Side-chain changes at a modelled nanobody interface

The target was a pyridoxamine 5'-phosphate oxidase N-terminal domain-containing protein from Mycobacteriales.

Target sequence: MASLDDAAVRDFLTSGTKTGHLGYTASDGRPLVAPVWFVLDGDRLAFNTGATTAKGRAIGRDPRIVLTVDLQEPPYAFVQVQGCAVVSEDLDEVKRIATLCGARYMGADRAQEFGDRNGVPGELVIWIETDKVIASLDATA

Starting nanobody, numbered sequentially rather than by an antibody scheme: QVQLVESGGALVQPGGSLRLSCAASGFTLGLASTRWYRQAPGKEREWVAGMAPYSSWKSYEDSVKGRFTISRDDARNTVYLQMNSLKPEDTAVYYCNVIKSREYWGQGTQVTVSS

Modelled complex:
Amino acid sequence: MASLDDAAVRDFLTSGTKTGHLGYTASDGRPLVAPVWFVLDGDRLAFNTGATTAKGRAIGRDPRIVLTVDLQEPPYAFVQVQGCAVVSEDLDEVKRIATLCGARYMGADRAQEFGDRNGVPGELVIWIETDKVIASLDATA
Amino acid sequence: QVQLVESGGALVQPGGSLRLSCAASGFTLGLASTRWYRQAPGKEREWVAGMAPYSSWKSYEDSVKGRFTISRDDARNTVYLQMNSLKPEDTAVYYCNVIKSREYWGQGTQVTVSS
């Protein structure tokens, strides 16, 4: 059984700038998917979204979410993390995660810029409280 | 066995206030998303308010924002819905709901707002 404690899983999730594809539920029950920047924060994946965006409102209604990360070339590896949202609007936490995301996706020299841009009132941090991990790290071997 | 029991529903005049309670047993409310739904006659059940696990973050349907407040008492394992400035349109059966890996519903409590 795959876990976020597995070194291979952690390395796959944190390497490079692969975005997460976040699955969430529309108000009428339809499945929706959108890309998000994310980081591994301790034992949980974390990302930001605005409280009034489609994602933010949906998570407020239904905390069940999934995040998938994949490789677009051989071996076409992927990791899927299923769980429930844990939400905070604490500005220090929002800014911390926004800064970490900035560092990951735009480089360390722009980390603070994105922390300041995205770490503002009205923004949330979402941690995924993990229920299940599916990993296929050697799918084409 | 998980049980959710709502109470506090009543007949109240427009502009009035009520506080609904939902007592939980067999489950710790702070570990899950705790939500209130309502269903008016002839309408689909709709989400009203929610409270995230492990935190104080709260969310509301637009029509109740500023009038309704969700809260949780972890010591009593109870979630509340404080409803102020009630309108006839708020008339419905109100349901407590808990979700984490499974979803659980209460039996509902009737709120009627009428002059």
């Amino acid at each position: 059984m795959a876990s976020l404690d597995d070194a291979a899983v952690r390395d796959f999730l944190t390497s490079g700038t692969k975005t997460g594809h976040l699955g969430y539920t529309a108000s009428d029950g339809r499945p929706l998917v959108a890309p998000v920047w994310f980081v591994l924060d301790g034992d949980r994946l974390a990302f930001n979204t605005g409280a009034t965006t489609a994602k933010g409102r949906a998570i407020g209604r239904d905390p069940r979410i999934v995040l998938t990360v994949d490789l677009q070339e051989p071996p076409y590896a992927f990791v899927q993390v299923q769980g429930c949202a844990v939400v905070s609007e604490d500005l220090d936490e929002v800014k911390r995660i926004a800064t970490l995301c900035g560092a990951r996706y735009m480089g360390a020299d722009r980390a603070q810029e994105f922390g300041d841009r995205n770490g503002v009132p009205g923004e949330l941090v979402i941690w995924i409280e993990t229920d299940k991990v599916i990993a296929s790290l050697d799918a084409t071997a | 066995q998980v049980q959710l029991v709502e109470s506090g529903g009543a007949l109240v005049q427009p502009g009035g206030s009520l506080r609904l309670s939902c007592a939980a047993s067999g489950f710790t409310l702070g570990l899950a998303s705790t939500r209130w739904y309502r269903q008016a006659p002839g309408k689909e059940r709709e989400w009203v308010a929610g409270m995230a696990p492990y935190s104080s973050w709260k969310s509301y349907e637009d029509s109740v924002k500023g009038r309704f407040t969700i809260s949780r008492d972890d010591a009593r394992n109870t979630v509340y819905l404080q409803m102020n400035s009630l309108k006839p349109e708020d008339t419905a059966v109100y349901y407590c709901n808990v979700i984490k890996s499974r979803e659980y519903w209460g039996q509902g409590t009737q709120v009627t707002v009428s002059s």

All structures and binding outcomes were computer predictions based on a modelled interface, and none was measured.

The first candidate carried S59R in CDR2, where Ser59 hydrogen-bonded to the backbone of target Gly60. Its predicted affinity was lower than that of the starting design, which remained the baseline. The variant could not be placed reliably on the target, perhaps because a long, charged side chain could not reproduce the close bond of a small hydroxyl.

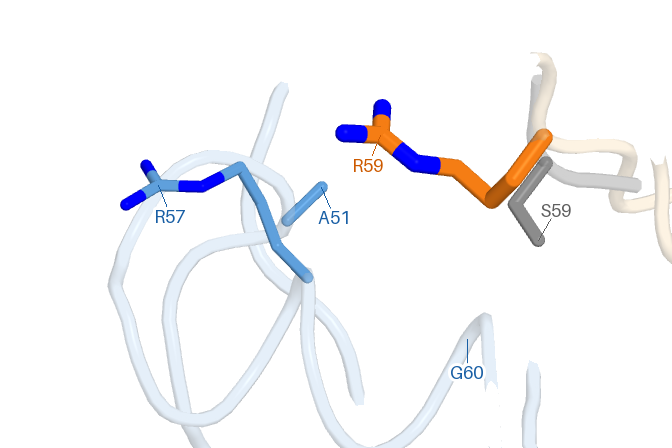
S59R beside target Ala51, Arg57 and Gly60, with the old side chain gray, the new one orange and target residues blue. These views use one predicted model apiece and draw its polar contacts as dashes; the text counts only contacts that most of the models share.

The next candidate combined S55V in CDR2 with I99V in CDR3. Ser55 had hydrogen-bonded to the backbone of target Val87, while Ile99 lay against target Pro63 and Arg64. The computed verdict was a loss. No dependable binding geometry emerged. Removing the hydroxyl at position 55 was a plausible cause, but this pair alone could not separate the two changes.

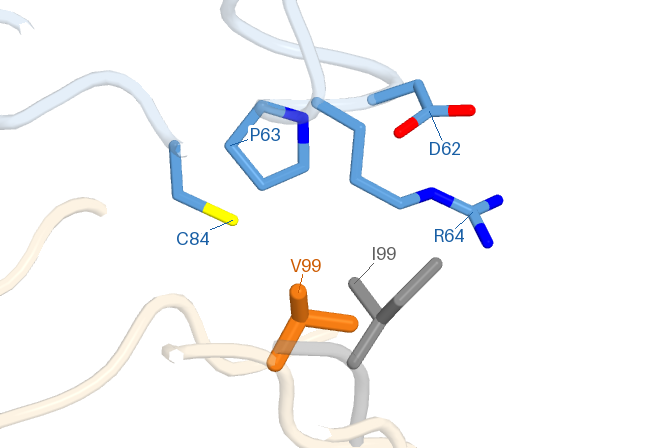
I99V with target Asp62, Pro63, Arg64 and Cys84.

S55T altered the same serine, the partner of the target's Val87 backbone. Put simply, the nanobody was expected to bind more tightly, and this candidate became the baseline. Thr55 kept the hydrogen bond and also packed against target Val87 and Ser88, although binder Ala52 lost its packing with Val87. Threonine probably helped by retaining the hydroxyl while offering a methyl group to the target strand.

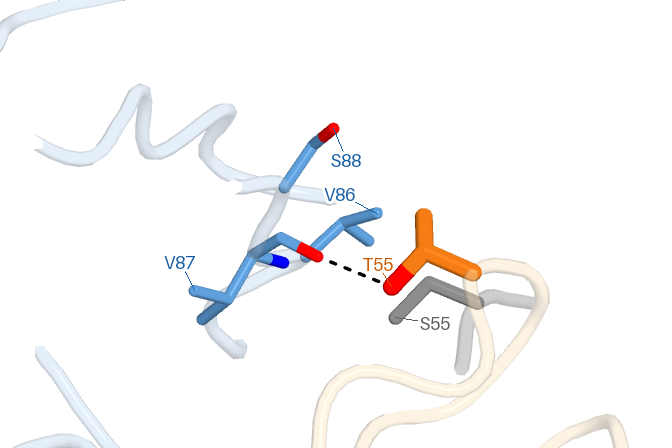
S55T with target Val86, Val87 and Ser88.

In CDR1, S33L replaced a serine that rested on Pro63 in a target loop. The change was predicted to be strongly detrimental to binding and was discarded. The model settled on no trustworthy complex, so there were no contacts to explain why leucine fared so poorly beside a nonpolar proline ring.

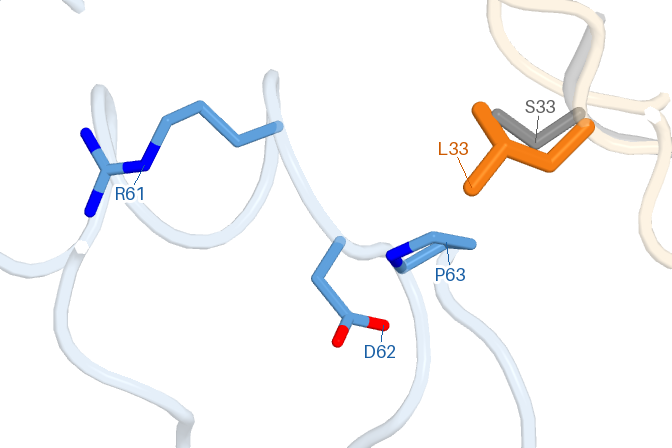
S33L laid onto the earlier design's pose, with target Arg61, Asp62 and Pro63.

A52V enlarged a CDR2 alanine that only grazed target Val87. Modelled affinity fell far below that of the baseline, and alanine was retained. The variant's position on the target was uncertain. Valine branches at its beta carbon, and bulk so near the main chain may have been hard to accommodate here.

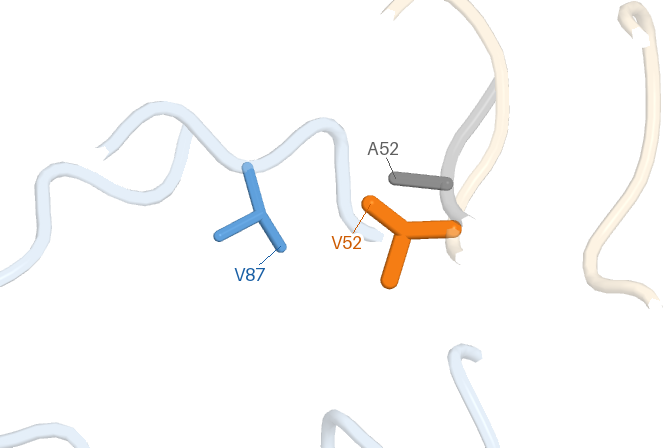
A52V with target Val87.

P53I and Y54P were made together in CDR2. Pro53 had lightly brushed target Ala85 and Val86, and Tyr54 had packed against that valine. The predicted effect was roughly neutral, so neither was kept. Both new residues contacted target Val86, Ile53 formed a main-chain hydrogen bond with the backbone of target Val87, and binder Ala52 regained its packing there. Replacing proline frees a backbone amide for bonding, but any benefit may have been offset by exchanging the neighbouring tyrosine for another proline.

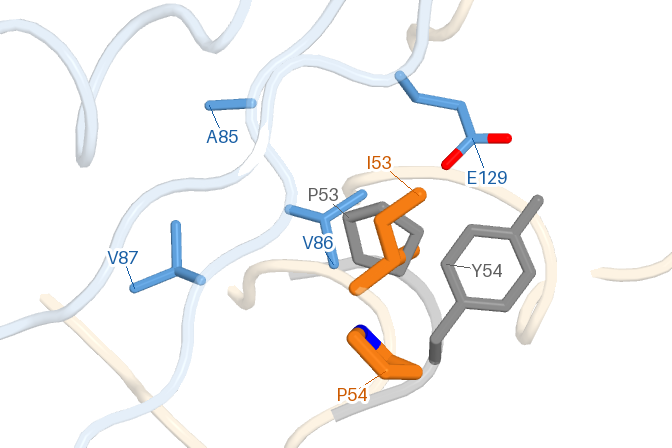
P53I and Y54P with target Ala85, Val86, Val87 and Glu129.

I99V was then tried alone, shortening the isoleucine that lay on target Pro63 and Arg64. In short, the nanobody was expected to bind much as before, and the baseline stood. Valine preserved both contacts, while salt bridges appeared from binder Arg35 to target Asp62 and from binder Glu103 to target Arg64, without net benefit. This tolerance suggested that S55V had caused the earlier pair's loss.

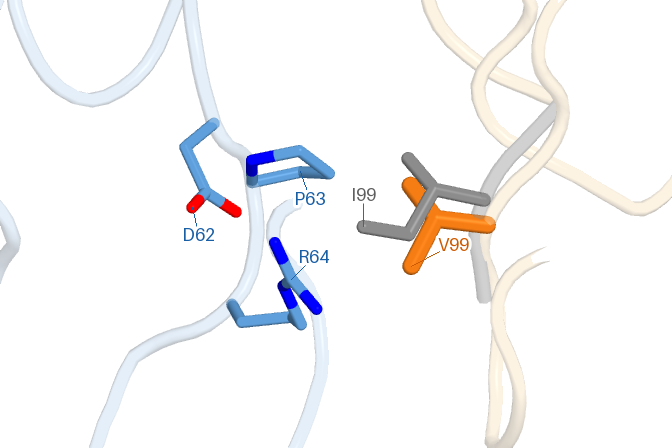
I99V with target Asp62, Pro63 and Arg64.

S33F put an aromatic ring in place of the CDR1 serine that touched target Pro63. It was predicted to be highly beneficial for binding and joined Thr55 in the baseline. Phe33 covered both Gly60 and Pro63 of the target, and binder Ser59 gained packing against that glycine. Given the result with leucine, shape probably mattered more than hydrophobicity alone, since a flat ring can lie across glycine and proline in a way that a forked side chain cannot.

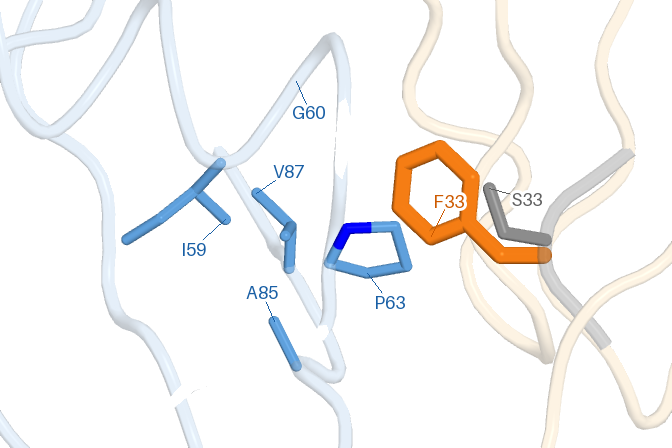
S33F with target Ile59, Gly60, Pro63, Ala85 and Val87.

Another candidate paired A52S in CDR2 with K100R in CDR3. Ala52 had made only marginal contact with target Val87, and Lys100 had formed a salt bridge with target Glu129. Computed affinity was higher than the baseline's, and both changes were carried forward. Ser52 packed against target Val87 and hydrogen-bonded to its backbone, while Arg100 lay along target Glu129 and formed a salt bridge with target Asp131. The added backbone bond, the longer reach of arginine, or both could have produced the gain.

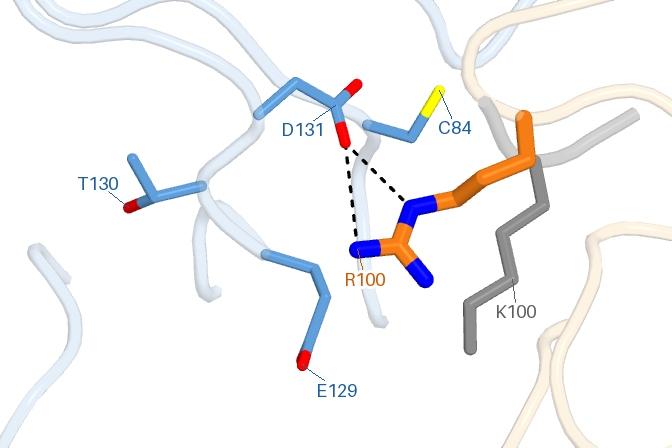
K100R with target Cys84, Glu129, Thr130 and Asp131.

S52T and E103G altered the serine now bonded to target Val87 and a CDR3 glutamate that scarcely reached target Arg64. The model's verdict was a loss, and the pair was dropped. Thr52 retained the bond and packing, Gly103 made no persistent contact, and binder Lys65 came near the similarly charged target Arg57. Beta branching at position 52 was again suspect, although glycine's flexibility or the charge repulsion could also have contributed.

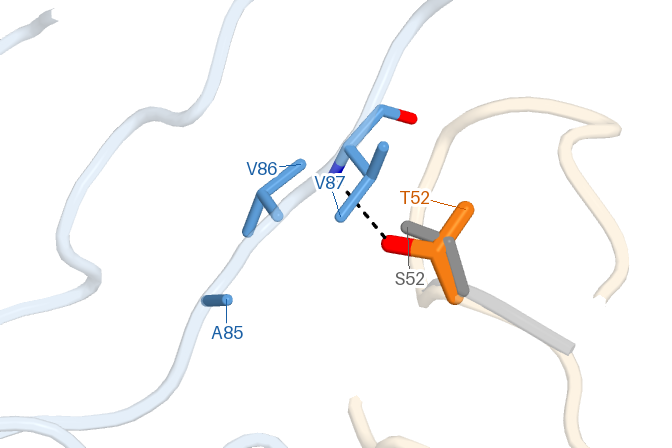
S52T with target Ala85, Val86 and Val87.

R35Q replaced the CDR1 arginine that hydrogen-bonded to the backbone of target Arg61. In plain terms, the nanobody was predicted to hold the target far less tightly, so arginine stayed. Gln35 merely skimmed target Arg61 and Pro63, and binder Ser59 no longer packed against target Gly60. Glutamine was probably too short to maintain a bond that steadied the binder at the end of the target helix.

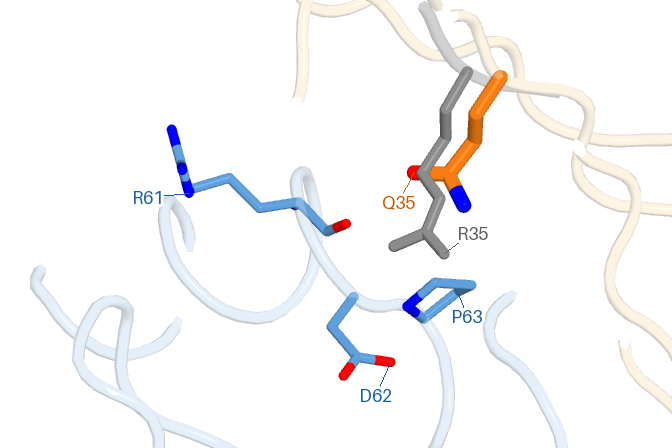
R35Q with target Arg61, Asp62 and Pro63.

P53W introduced tryptophan where the CDR2 proline made faint contact with target Ala85 and Val86. The change was predicted to be detrimental and was not adopted. Trp53 lay against target Val86 and Glu129, but binder Tyr54 lost the contact it had by then with that glutamate. The large ring seemed to compete with its neighbour for the same surface.

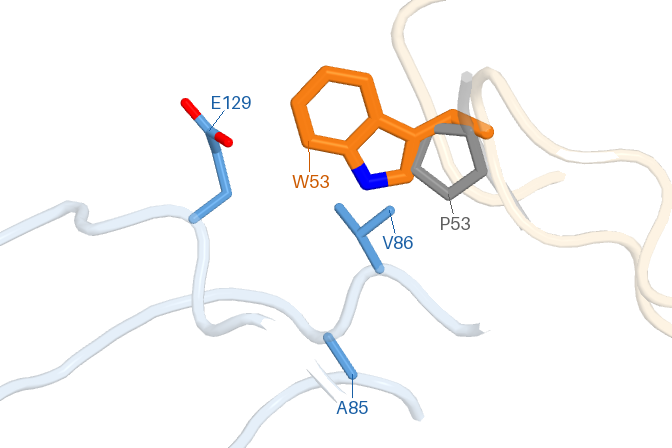
P53W with target Ala85, Val86 and Glu129.

T55D exchanged the threonine bonded to the target's Val87 backbone for an acid. Modelled affinity was lower than that of the baseline, which kept Thr55. Asp55 had no lasting contact with the target, and binder Tyr54 again lost its packing against target Glu129. Like valine, a charged aspartate has no side-chain hydrogen-bond donor, which supported the inference that this position needed a hydroxyl.

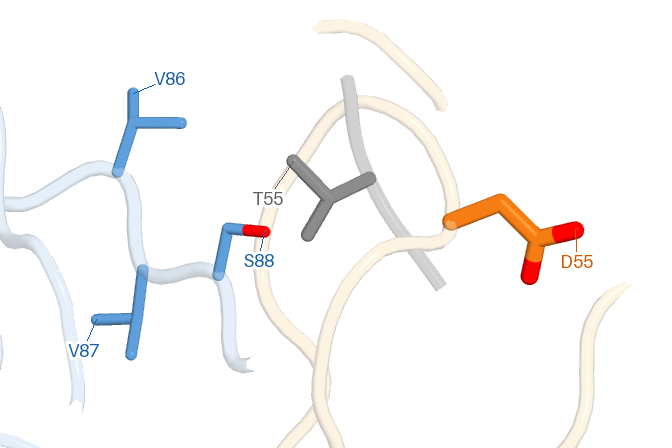
T55D with target Val86, Val87 and Ser88.

Y54R replaced the CDR2 tyrosine resting on target Val86 and Glu129. The computed verdict was approximately neutral, and tyrosine remained. Arg54 still packed against target Val86 and formed a salt bridge with target Glu129, but it also approached target Arg44. Attraction and repulsion may have largely cancelled on this surface of mixed charge.

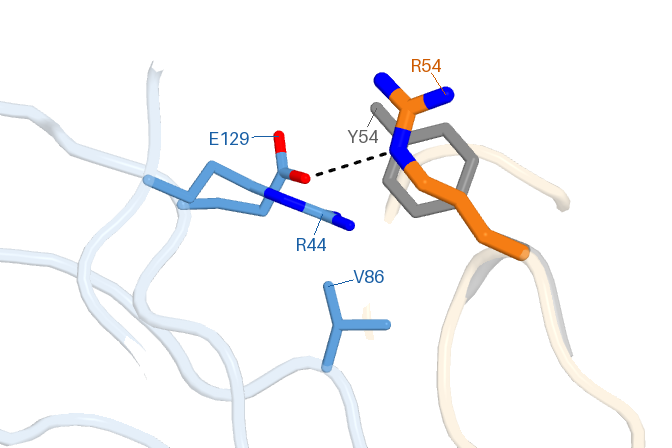
Y54R with target Arg44, Val86 and Glu129.

I99V and S101R were combined in CDR3, where Ile99 contacted target Pro63 and Arg64 and Ser101 just reached target Asp131. The nanobody was expected to bind about as tightly as before, leaving the baseline unchanged. Val99 kept both contacts, Arg101 packed against target Asp131 and hydrogen-bonded to its backbone, and binder Glu103 formed a salt bridge with target Arg64. The contacts did not explain why these additions brought no gain.

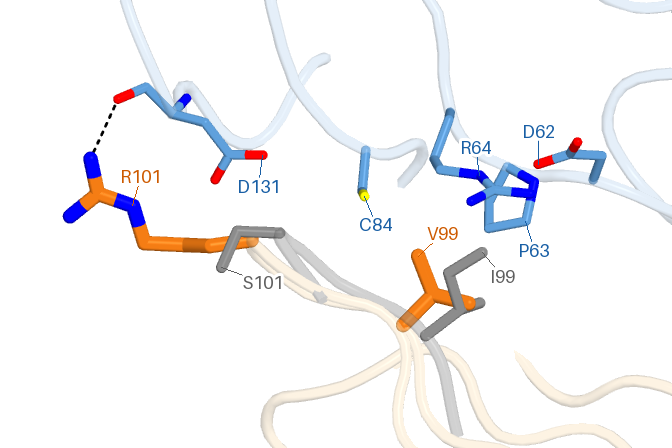
I99V and S101R with target Asp62, Pro63, Arg64, Cys84 and Asp131.

The best design overall carried S33F, A52S, S55T and K100R. Its interface was modelled with confidence, and it was predicted to bind far better than the starting nanobody.

Final sequence: QVQLVESGGALVQPGGSLRLSCAASGFTLGLAFTRWYRQAPGKEREWVAGMSPYTSWKSYEDSVKGRFTISRDDARNTVYLQMNSLKPEDTAVYYCNVIRSREYWGQGTQVTVSS

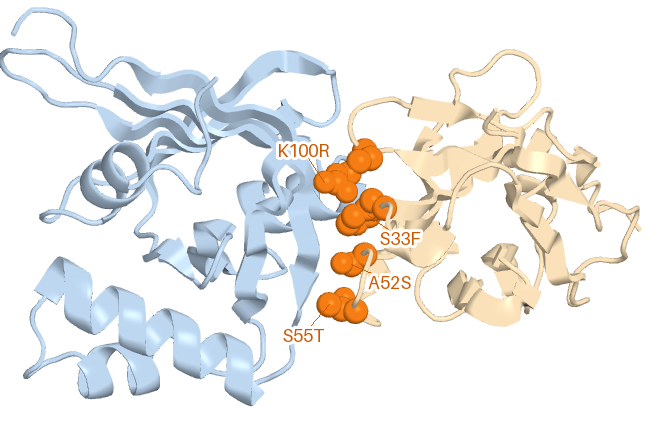
The whole final complex, with the target pale blue, the binder pale orange and side chains that differ from the start as orange spheres.

The predictions favored a binder that combined close packing with hydrogen bonds to the target's backbone. Around target Gly60, Arg61 and Pro63, this meant an aromatic ring at binder position 33, the long reach of Arg35 and the small hydroxyl of Ser59. At target Val87, it meant hydroxyls on binder Ser52 and Thr55. Two binder tryptophans, never varied, supplied further packing, Trp47 against target Gly60 and Arg61, and Trp57 against target Gly60, Val87, Glu89 and Leu124. Binder position 99 accepted isoleucine or valine, and position 54 tyrosine or arginine. Binder Arg100 met the target's acidic Glu129 and Asp131, although its contribution was never separated from that of Ser52.

The predictions disfavored leucine at binder position 33, glutamine at 35, valine and possibly any beta branching at 52, tryptophan at 53, loss of the hydroxyl at 55 and arginine at 59. Additional salt bridges did not by themselves improve predicted binding, whereas every candidate that removed a side chain's hydrogen bond to the target backbone fared worse.